# Design review: a minibinder against a PadR family regulator

The starting design is a 91-residue helical minibinder that lays its fourth helix against a bacterial PadR family transcriptional regulator.

Starting design: NMPLFAVATALSAVYRATAGLPPEERRAALRAFADRAERSVERLRRRGVSAEELRPAEEFLRELRRLLAGGPDFLKRVVKLLFDGFDQAMN

Target: MNDKMLKKYLPLSEATFYTLLSLTKPMHGYAIMQFVENLSGGAVKLGAGTLYGILGKLEKEEIIEIYAEVDRKKSYILTENGRYLLEKELARLNRLVSNANSVLAKGVGF

In silico complex, binder last:
């Protein structure tokens, strides 16, 4: 994945970002929903239609892949491209937080 | 599979639309959905859609019925059924 392709995908939606985080290890769709809800403290609750729309797009674009299929139930995992994309989005978010903290600490007193 | 995708999509909509109801009122609404969905699947069968194409939707609705006849945790089980159904329909 190169810088031109990276710009096509970033920034990630929050739903997509959490989905990629869950797929650093193999996971089924229902388990992805549970993982995201738990990690976000309830702030992000993925509906089935929303999640499977995300998974379908990410698989088609080779950001994730099917890891296994047992009893007609698929598990997914990040590809090398998916890991790269997640790393770059994290770097982008860290820059945003760092810049925001700098401005707010100087001028507003949050 | 289009029939399964359609049924799962519609169930998802009813599930969301009933989120404000007490659990037993939700159960009743989901049973009413199952009735409508079964009639829709039967209409497709009469119009010549093959048994093989309809079977996933029929199995999905049979499982929904089983969950709705079960105990108090049926809502969590319906959510799991939705995820499994979309998985089968889309991948």
């Amino acid at each position: 994945m190169n810088d031109k392709m990276l710009k096509k995908y970033l920034p990630l939606s929050e739903a997509t970002f959490y989905t990629l985080l869950s797929l650093t290890k193999p996971m089924h769709g229902y388990a992805i929903m549970q993982f995201v809800e738990n990690l976000s403290g309830g702030a992000v609750k993925l509906g089935a239609g929303t999640l499977y729309g995300i998974l379908g797009k990410l698989e088609k674009e080779e950001i994730i892949e099917i890891y296994a299929e047992v009893d007609r139930k698929k598990s997914y995992i990040l590809t090398e491209n998916g890991r790269y994309l997640l790393e770059k989005e994290l770097a982008r978010l860290n820059r945003l937080v760092s810049n925001a903290n700098s401005v707010l600490a100087k001028g507003v007193g949050f | 599979n289009m029939p399964l995708f359609a049924v799962a999509t519609a169930l998802s909509a009813v599930y969301r639309a009933t989120a404000g109801l007490p659990p037993e009122e939700r159960r009743a609404a989901l049973r009413a959905f199952a009735d409508r969905a079964e009639r829709s699947v039967e209409r497709l069968r009469r119009r010549g859609v093959s048994a093989e194409e309809l079977r996933p939707a029929e199995e999905f609705l049979r499982e929904l019925r089983r969950l709705l006849a079960g105990g108090p945790d049926f809502l969590k089980r319906v959510v799991k059924l939705l995820f499994d159904g979309f998985d089968q329909a889309m991948n």

Binder F83 sits in a pocket formed by target G29, Y30, M33, G47, A48, L51 and Y52. Beside it, binder F86 covers target A48, G49 and Y52, while binder M90 and K80 rest on target Y52 and Y30, respectively. Along a basic edge of the site, binder E59 pairs with target R72, binder D84 pairs with target K73, and binder D87 hydrogen-bonds to target Y52, Y76 and the backbone of K74.

All structures and effects on binding here are computed, not measured.

## Trial 1: F83V

With F83V, predicted binding is far weaker. The phenylalanine reaches across the pocket from target Y30 to Y52, whereas the valine variant cannot be placed reliably. Valine is hydrophobic too, but probably too short to fill that space. The starting design remains the working design.

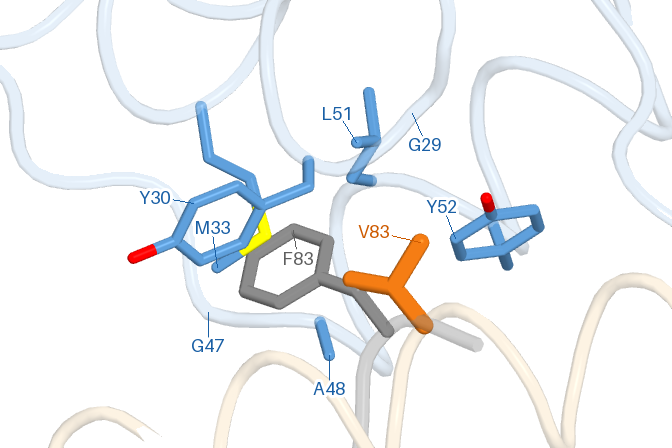
F83V is shown with target Y30, M33, L51 and Y52, with the old side chain in gray, the new one in orange and target residues in blue. Here and below, any dashes link polar atoms that lie close in one sampled model; the text follows the consensus of the predictions, so the two can differ.

## Trial 2: K80N/D84A/F86V/N91D

K80N/D84A/F86V/N91D scores far below the working design and is dropped. It replaces side chains that meet target Y30, K73 and the A48/G49/Y52 patch, plus one that grazes K74. No dependable binding mode emerges, and the loss cannot be assigned to any one substitution.

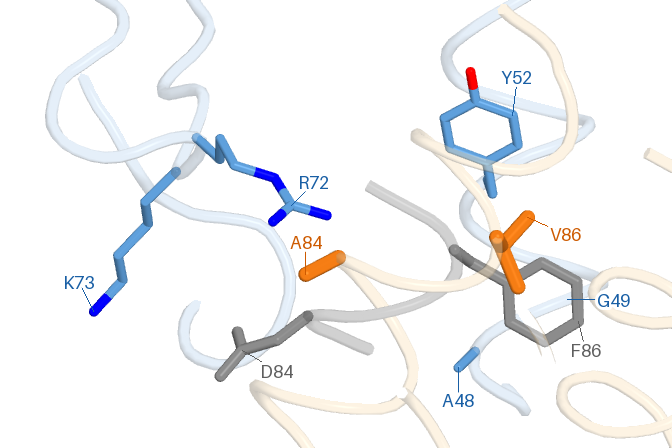
F86V and D84A are shown with target A48, G49, Y52, R72 and K73.

## Trial 3: V79E

V79E is expected to enhance affinity. Valine only brushes target Y30 and M33, while glutamate forms a salt bridge with target K45. The backbone of binder M90 also gains a hydrogen bond to target K74. Turning a marginal hydrophobic contact into a charge pair plausibly explains the gain, and V79E is carried forward.

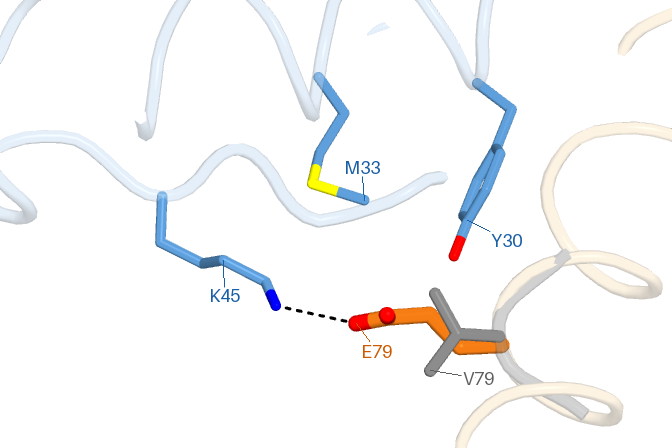
V79E is shown with target Y30, M33 and K45.

## Trial 4: F86V

On its own, F86V is predicted to weaken binding. Valine still reaches target Y52 but loses A48 and G49, small residues that likely leave a flat surface suited to a ring. Nearby, binder F83 loses contact with target G29 and Y52, and binder D87 loses its hydrogen bond to that tyrosine. New contacts from binder E79 and N91 do not appear to compensate, so F86 stays.

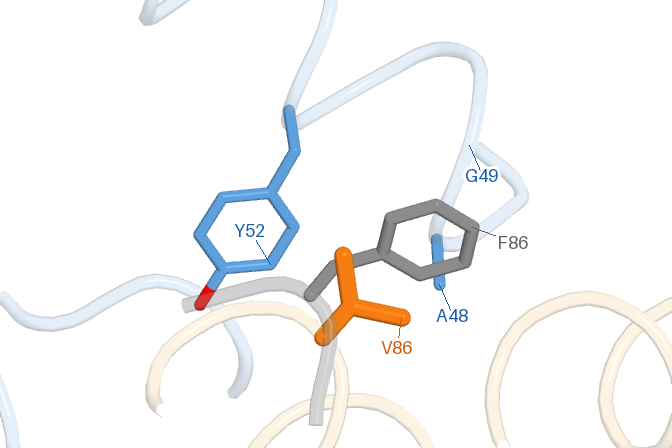
F86V is shown with target A48, G49 and Y52.

## Trial 5: E59F/K80Y

The calculation strongly disfavors E59F/K80Y, and the pair is discarded. In the working design, binder E59 no longer holds a lasting contact, while binder K80 lies against target Y30, close to the like charge of target K73. Any relief of that repulsion seems to be outweighed, perhaps by added bulk, but the variant's placement is too uncertain to tell.

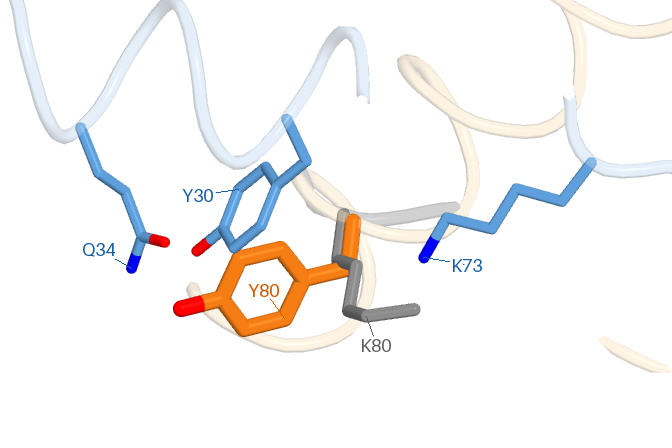
K80Y, laid onto the earlier design's pose, is shown with target Y30, Q34 and K73.

## Trial 6: F83S/M90L

F83S/M90L is expected to reduce affinity sharply and is not kept. It alters both the pocket residue and the methionine touching target Y52, leaving no credible complex. Given trial 1, putting a small polar serine in the pocket is the likelier cause, although M90L is not tested alone.

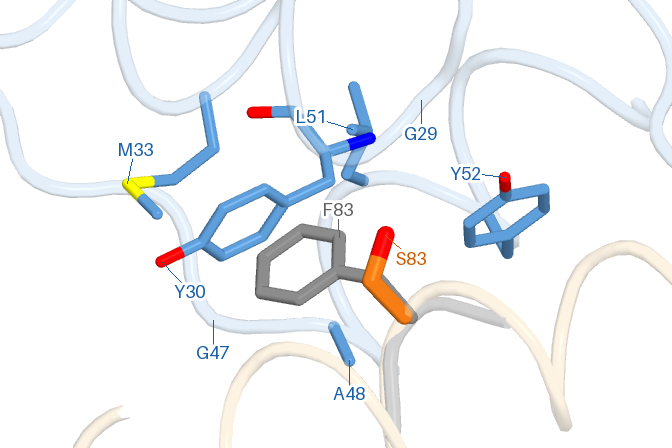
F83S, laid onto the earlier design's pose, is shown with target Y30, M33, L51 and Y52.

## Trial 7: R16E/K76D/D84E/F86Y

R16E/K76D/D84E/F86Y leaves predicted binding essentially unchanged. Binder Y86 covers the same patch as phenylalanine, position 16 stays out of regular contact, and position 76 still skims target Y30. Binder E84 loses the salt bridge to target K73, and binder M90 its hydrogen bond to target K74. Gains and losses may cancel, though the contacts show no clear gain. The working design is retained.

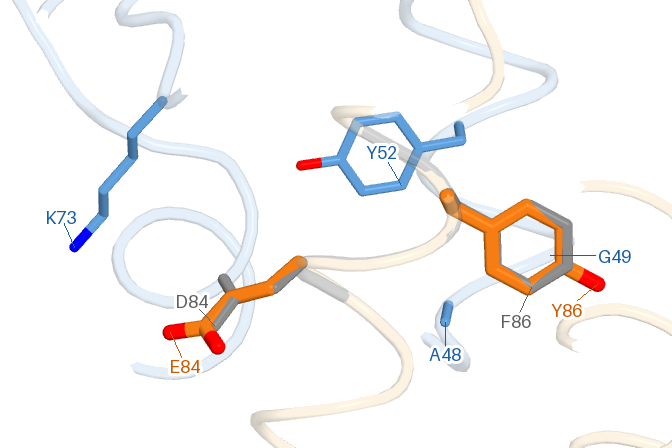
F86Y and D84E are shown with target A48, G49, Y52 and K73.

## Trial 8: S12D

S12D is predicted to strengthen binding. Serine, on the binder's first helix, has no consistent partner, but aspartate hydrogen-bonds to the backbone of target G49. A carboxylate is a good acceptor for an exposed backbone NH, and here it probably adds an attachment point outside the fourth helix. S12D joins the working design.

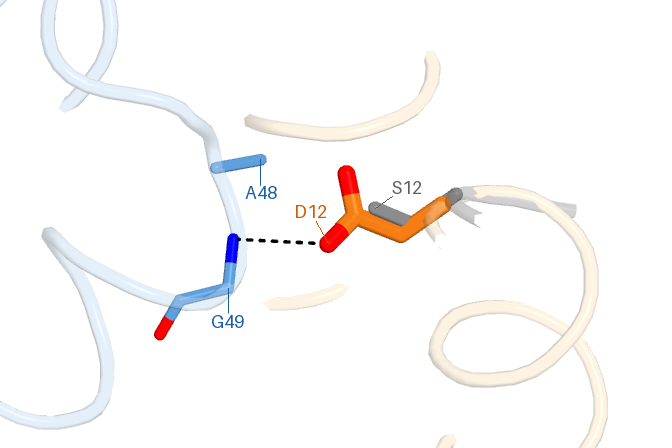
S12D is shown with target A48 and G49.

## Trial 9: E79Q/F83A

E79Q/F83A scores below the working design and is set aside. Glutamine exchanges the salt bridge to target K45 for contact with Y30 and M33, and alanine reaches only Y30 in the target pocket. Either loss could matter. The contacts do not explain why this pair fares less badly than F83V.

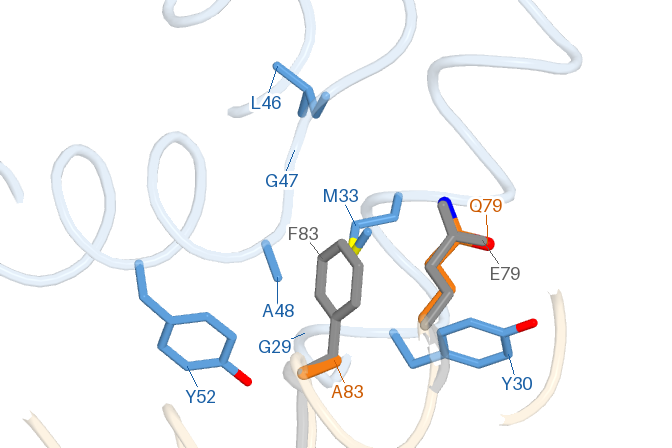
F83A and E79Q are shown with target Y30, M33, A48 and Y52.

## Trial 10: D84E

Predicted binding is much weaker with D84E alone, so D84 stays. Aspartate forms a salt bridge with target K73, while the glutamate variant has no reliable bound arrangement. The extra methylene may spoil the geometry of that pair, which also disappears in trial 7. That combination shows no net penalty, however, so the cost appears to depend on the rest of the binder.

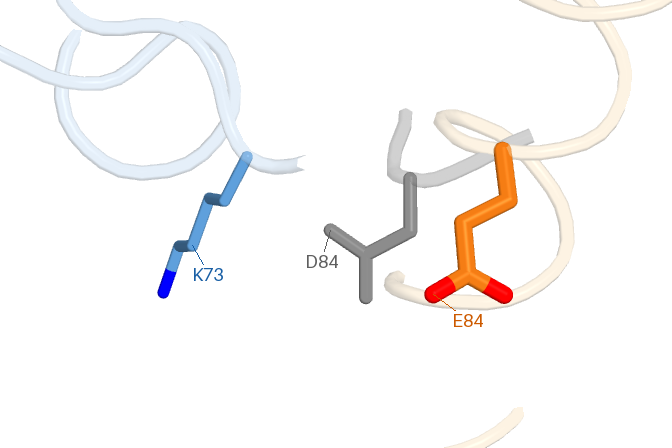
D84E is shown with target K73.

## Trial 11: R43E/Q88L

R43E/Q88L is favored by the calculation, and both substitutions are carried forward. Binder L88 makes a glancing contact with target R72 that glutamine lacks, while binder position 43 remains unengaged. Leucine may suit the arginine's aliphatic stem, and added negative charge may suit this basic site, but such slight contact changes do not settle the cause.

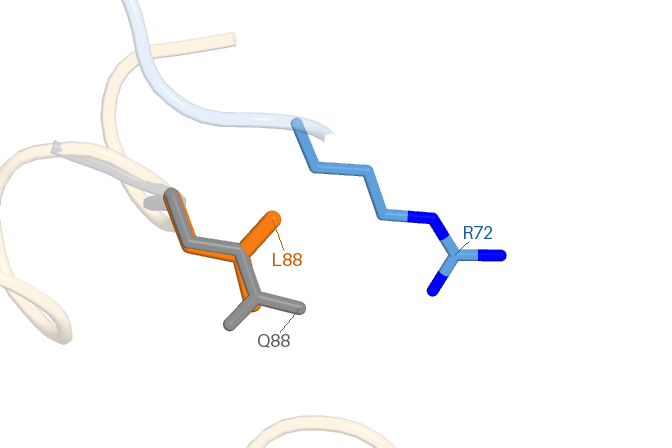
Q88L is shown with target R72.

## Trial 12: E79R/F86Y/L88Y/N91Q

A large reduction in affinity is expected from E79R/F86Y/L88Y/N91Q, which is dropped. Binder R79 gives up target K45 for a salt bridge with E37 and contact with M33. Binder Y88 leans on target R72 and hydrogen-bonds to it, binder Y86 keeps its patch, and binder Q91 loses the hydrogen bond that asparagine now makes to target K74. The lost lysine interactions may outweigh the new contacts, although no substitution is isolated.

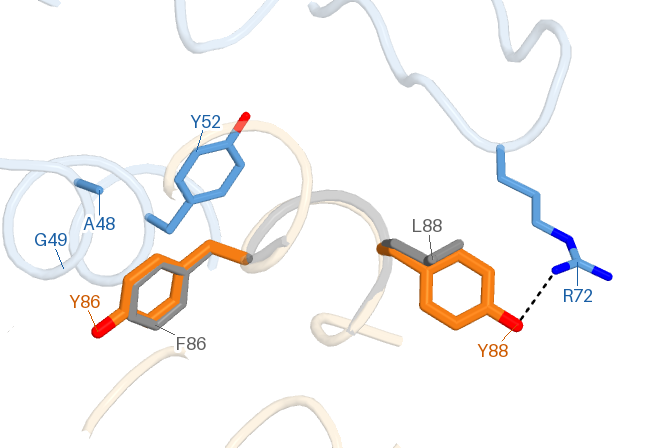
F86Y and L88Y are shown with target A48, G49, Y52 and R72.

## Trial 13: M2P

M2P scores about level with the working design and is not adopted. Neither residue engages the target, and proline is generally tolerated at the very start of a helix.

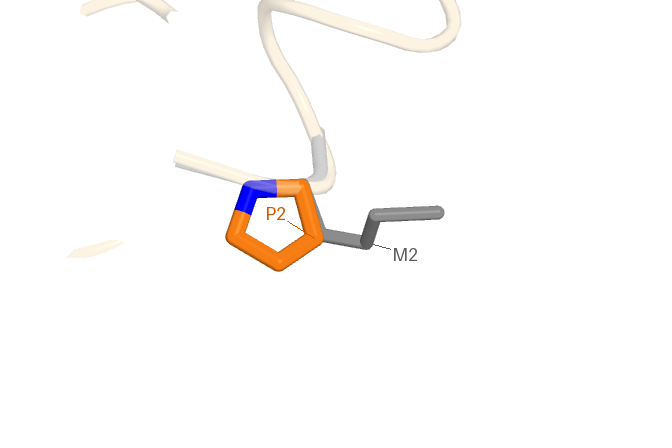
M2P is shown, with no target residue near enough to draw.

## Trial 14: E79N/F86A

E79N/F86A is predicted to weaken binding greatly. Asparagine loses the salt bridge to target K45, and alanine keeps target Y52 but loses A48 and G49, as valine does in trial 4. Binder F83 and N91 also shed contacts. Binder D12 and R16 gain a hold on target A48 and G47, respectively, but apparently too little to make up for this. The working design stands.

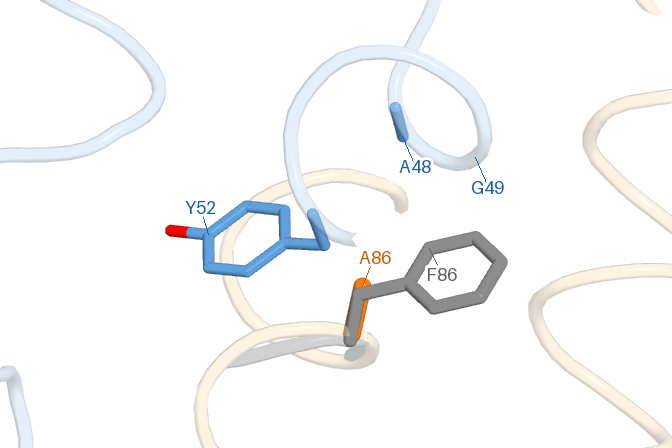
F86A is shown with target A48, G49 and Y52.

## Trial 15: L11M/R16E/A28R/K76D

With L11M/R16E/A28R/K76D, predicted binding is stronger, and all four are kept. Binder positions 11 and 28 make no lasting contact, E16 grazes target G47, and binder D76 skims target Y30 as lysine does. Binder L82 gains contact with target A48, while binder F83 loses target G29. A more negative binder or a small shift in seating could be responsible, but the contacts give no clear explanation.

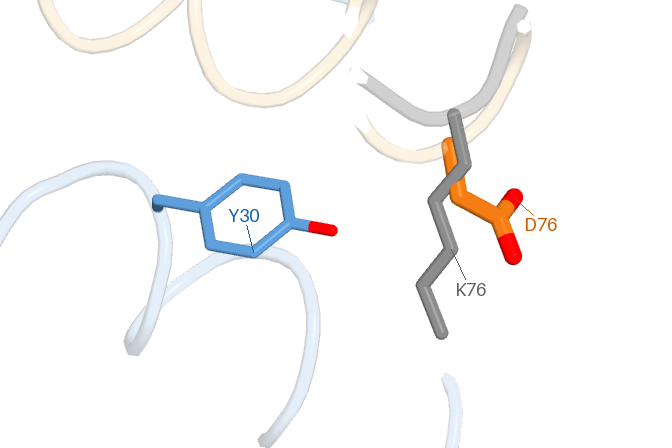
K76D is shown with target Y30.

## Trial 16: F86Y/L88K

F86Y/L88K is disfavored by the calculation and is not kept. Tyrosine again preserves the contacts with target A48, G49 and Y52. Binder L88 by now rests against target R72, whereas lysine hardly reaches it and brings a like charge. That makes L88K a plausible cause, though a cost from F86Y cannot be excluded.

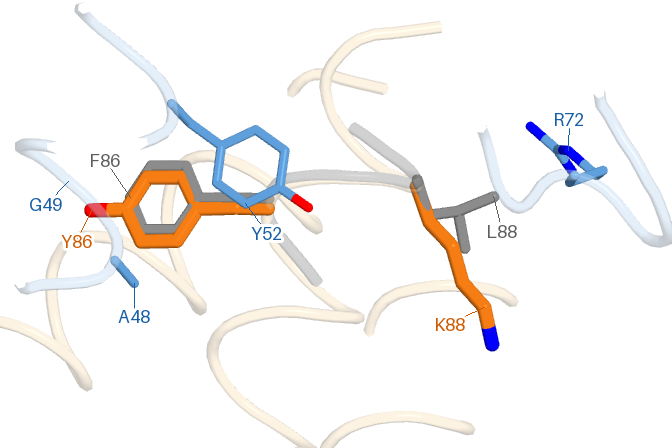
F86Y and L88K are shown with target A48, G49, Y52 and R72.

## The resulting design and what the target wants

The best design comes from trial 15 and carries L11M/S12D/R16E/A28R/R43E/K76D/V79E/Q88L. Its predicted binding is far stronger than that of the start, and its interface is modelled with confidence.

Final design: NMPLFAVATAMDAVYEATAGLPPEERRRALRAFADRAERSVEELRRRGVSAEELRPAEEFLRELRRLLAGGPDFLDRVEKLLFDGFDLAMN

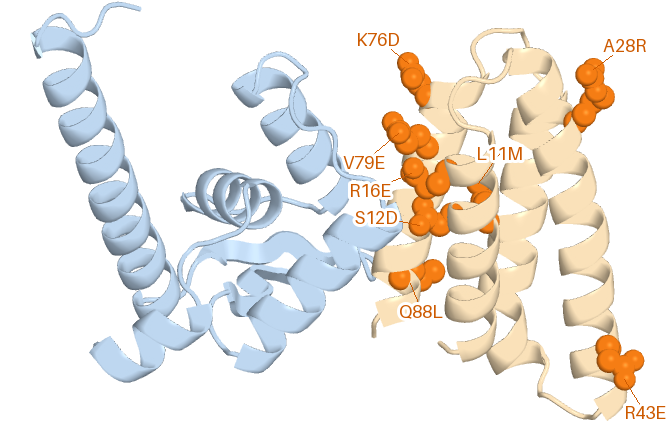
The whole final complex is shown with the target in pale blue, the binder in pale orange and side chains that differ from the start as orange spheres.

The predictions favor an aromatic core on the binder's fourth helix: F83 in the target pocket lined by Y30, M33, L51 and Y52, and binder F86 across target A48, G49 and Y52. Tyrosine at binder position 86 keeps those contacts but never appears in an improved design. Binder K80, L82, L88 and M90 supply the surrounding packing.

Around that core, they favor acidic binder residues with specific partners: E79 for target K45, D84 for target K73 and D12 for the backbone of target G49. Binder D87 and N91 engage target K74 in the final model, though neither is tested alone.

The calculations argue against small side chains at binder positions 83 and 86, and against lengthening D84 on its own. With less certainty, because the evidence comes from combinations, they also discourage removing the acid at binder position 79, replacing K80, or placing a positive charge beside target R72.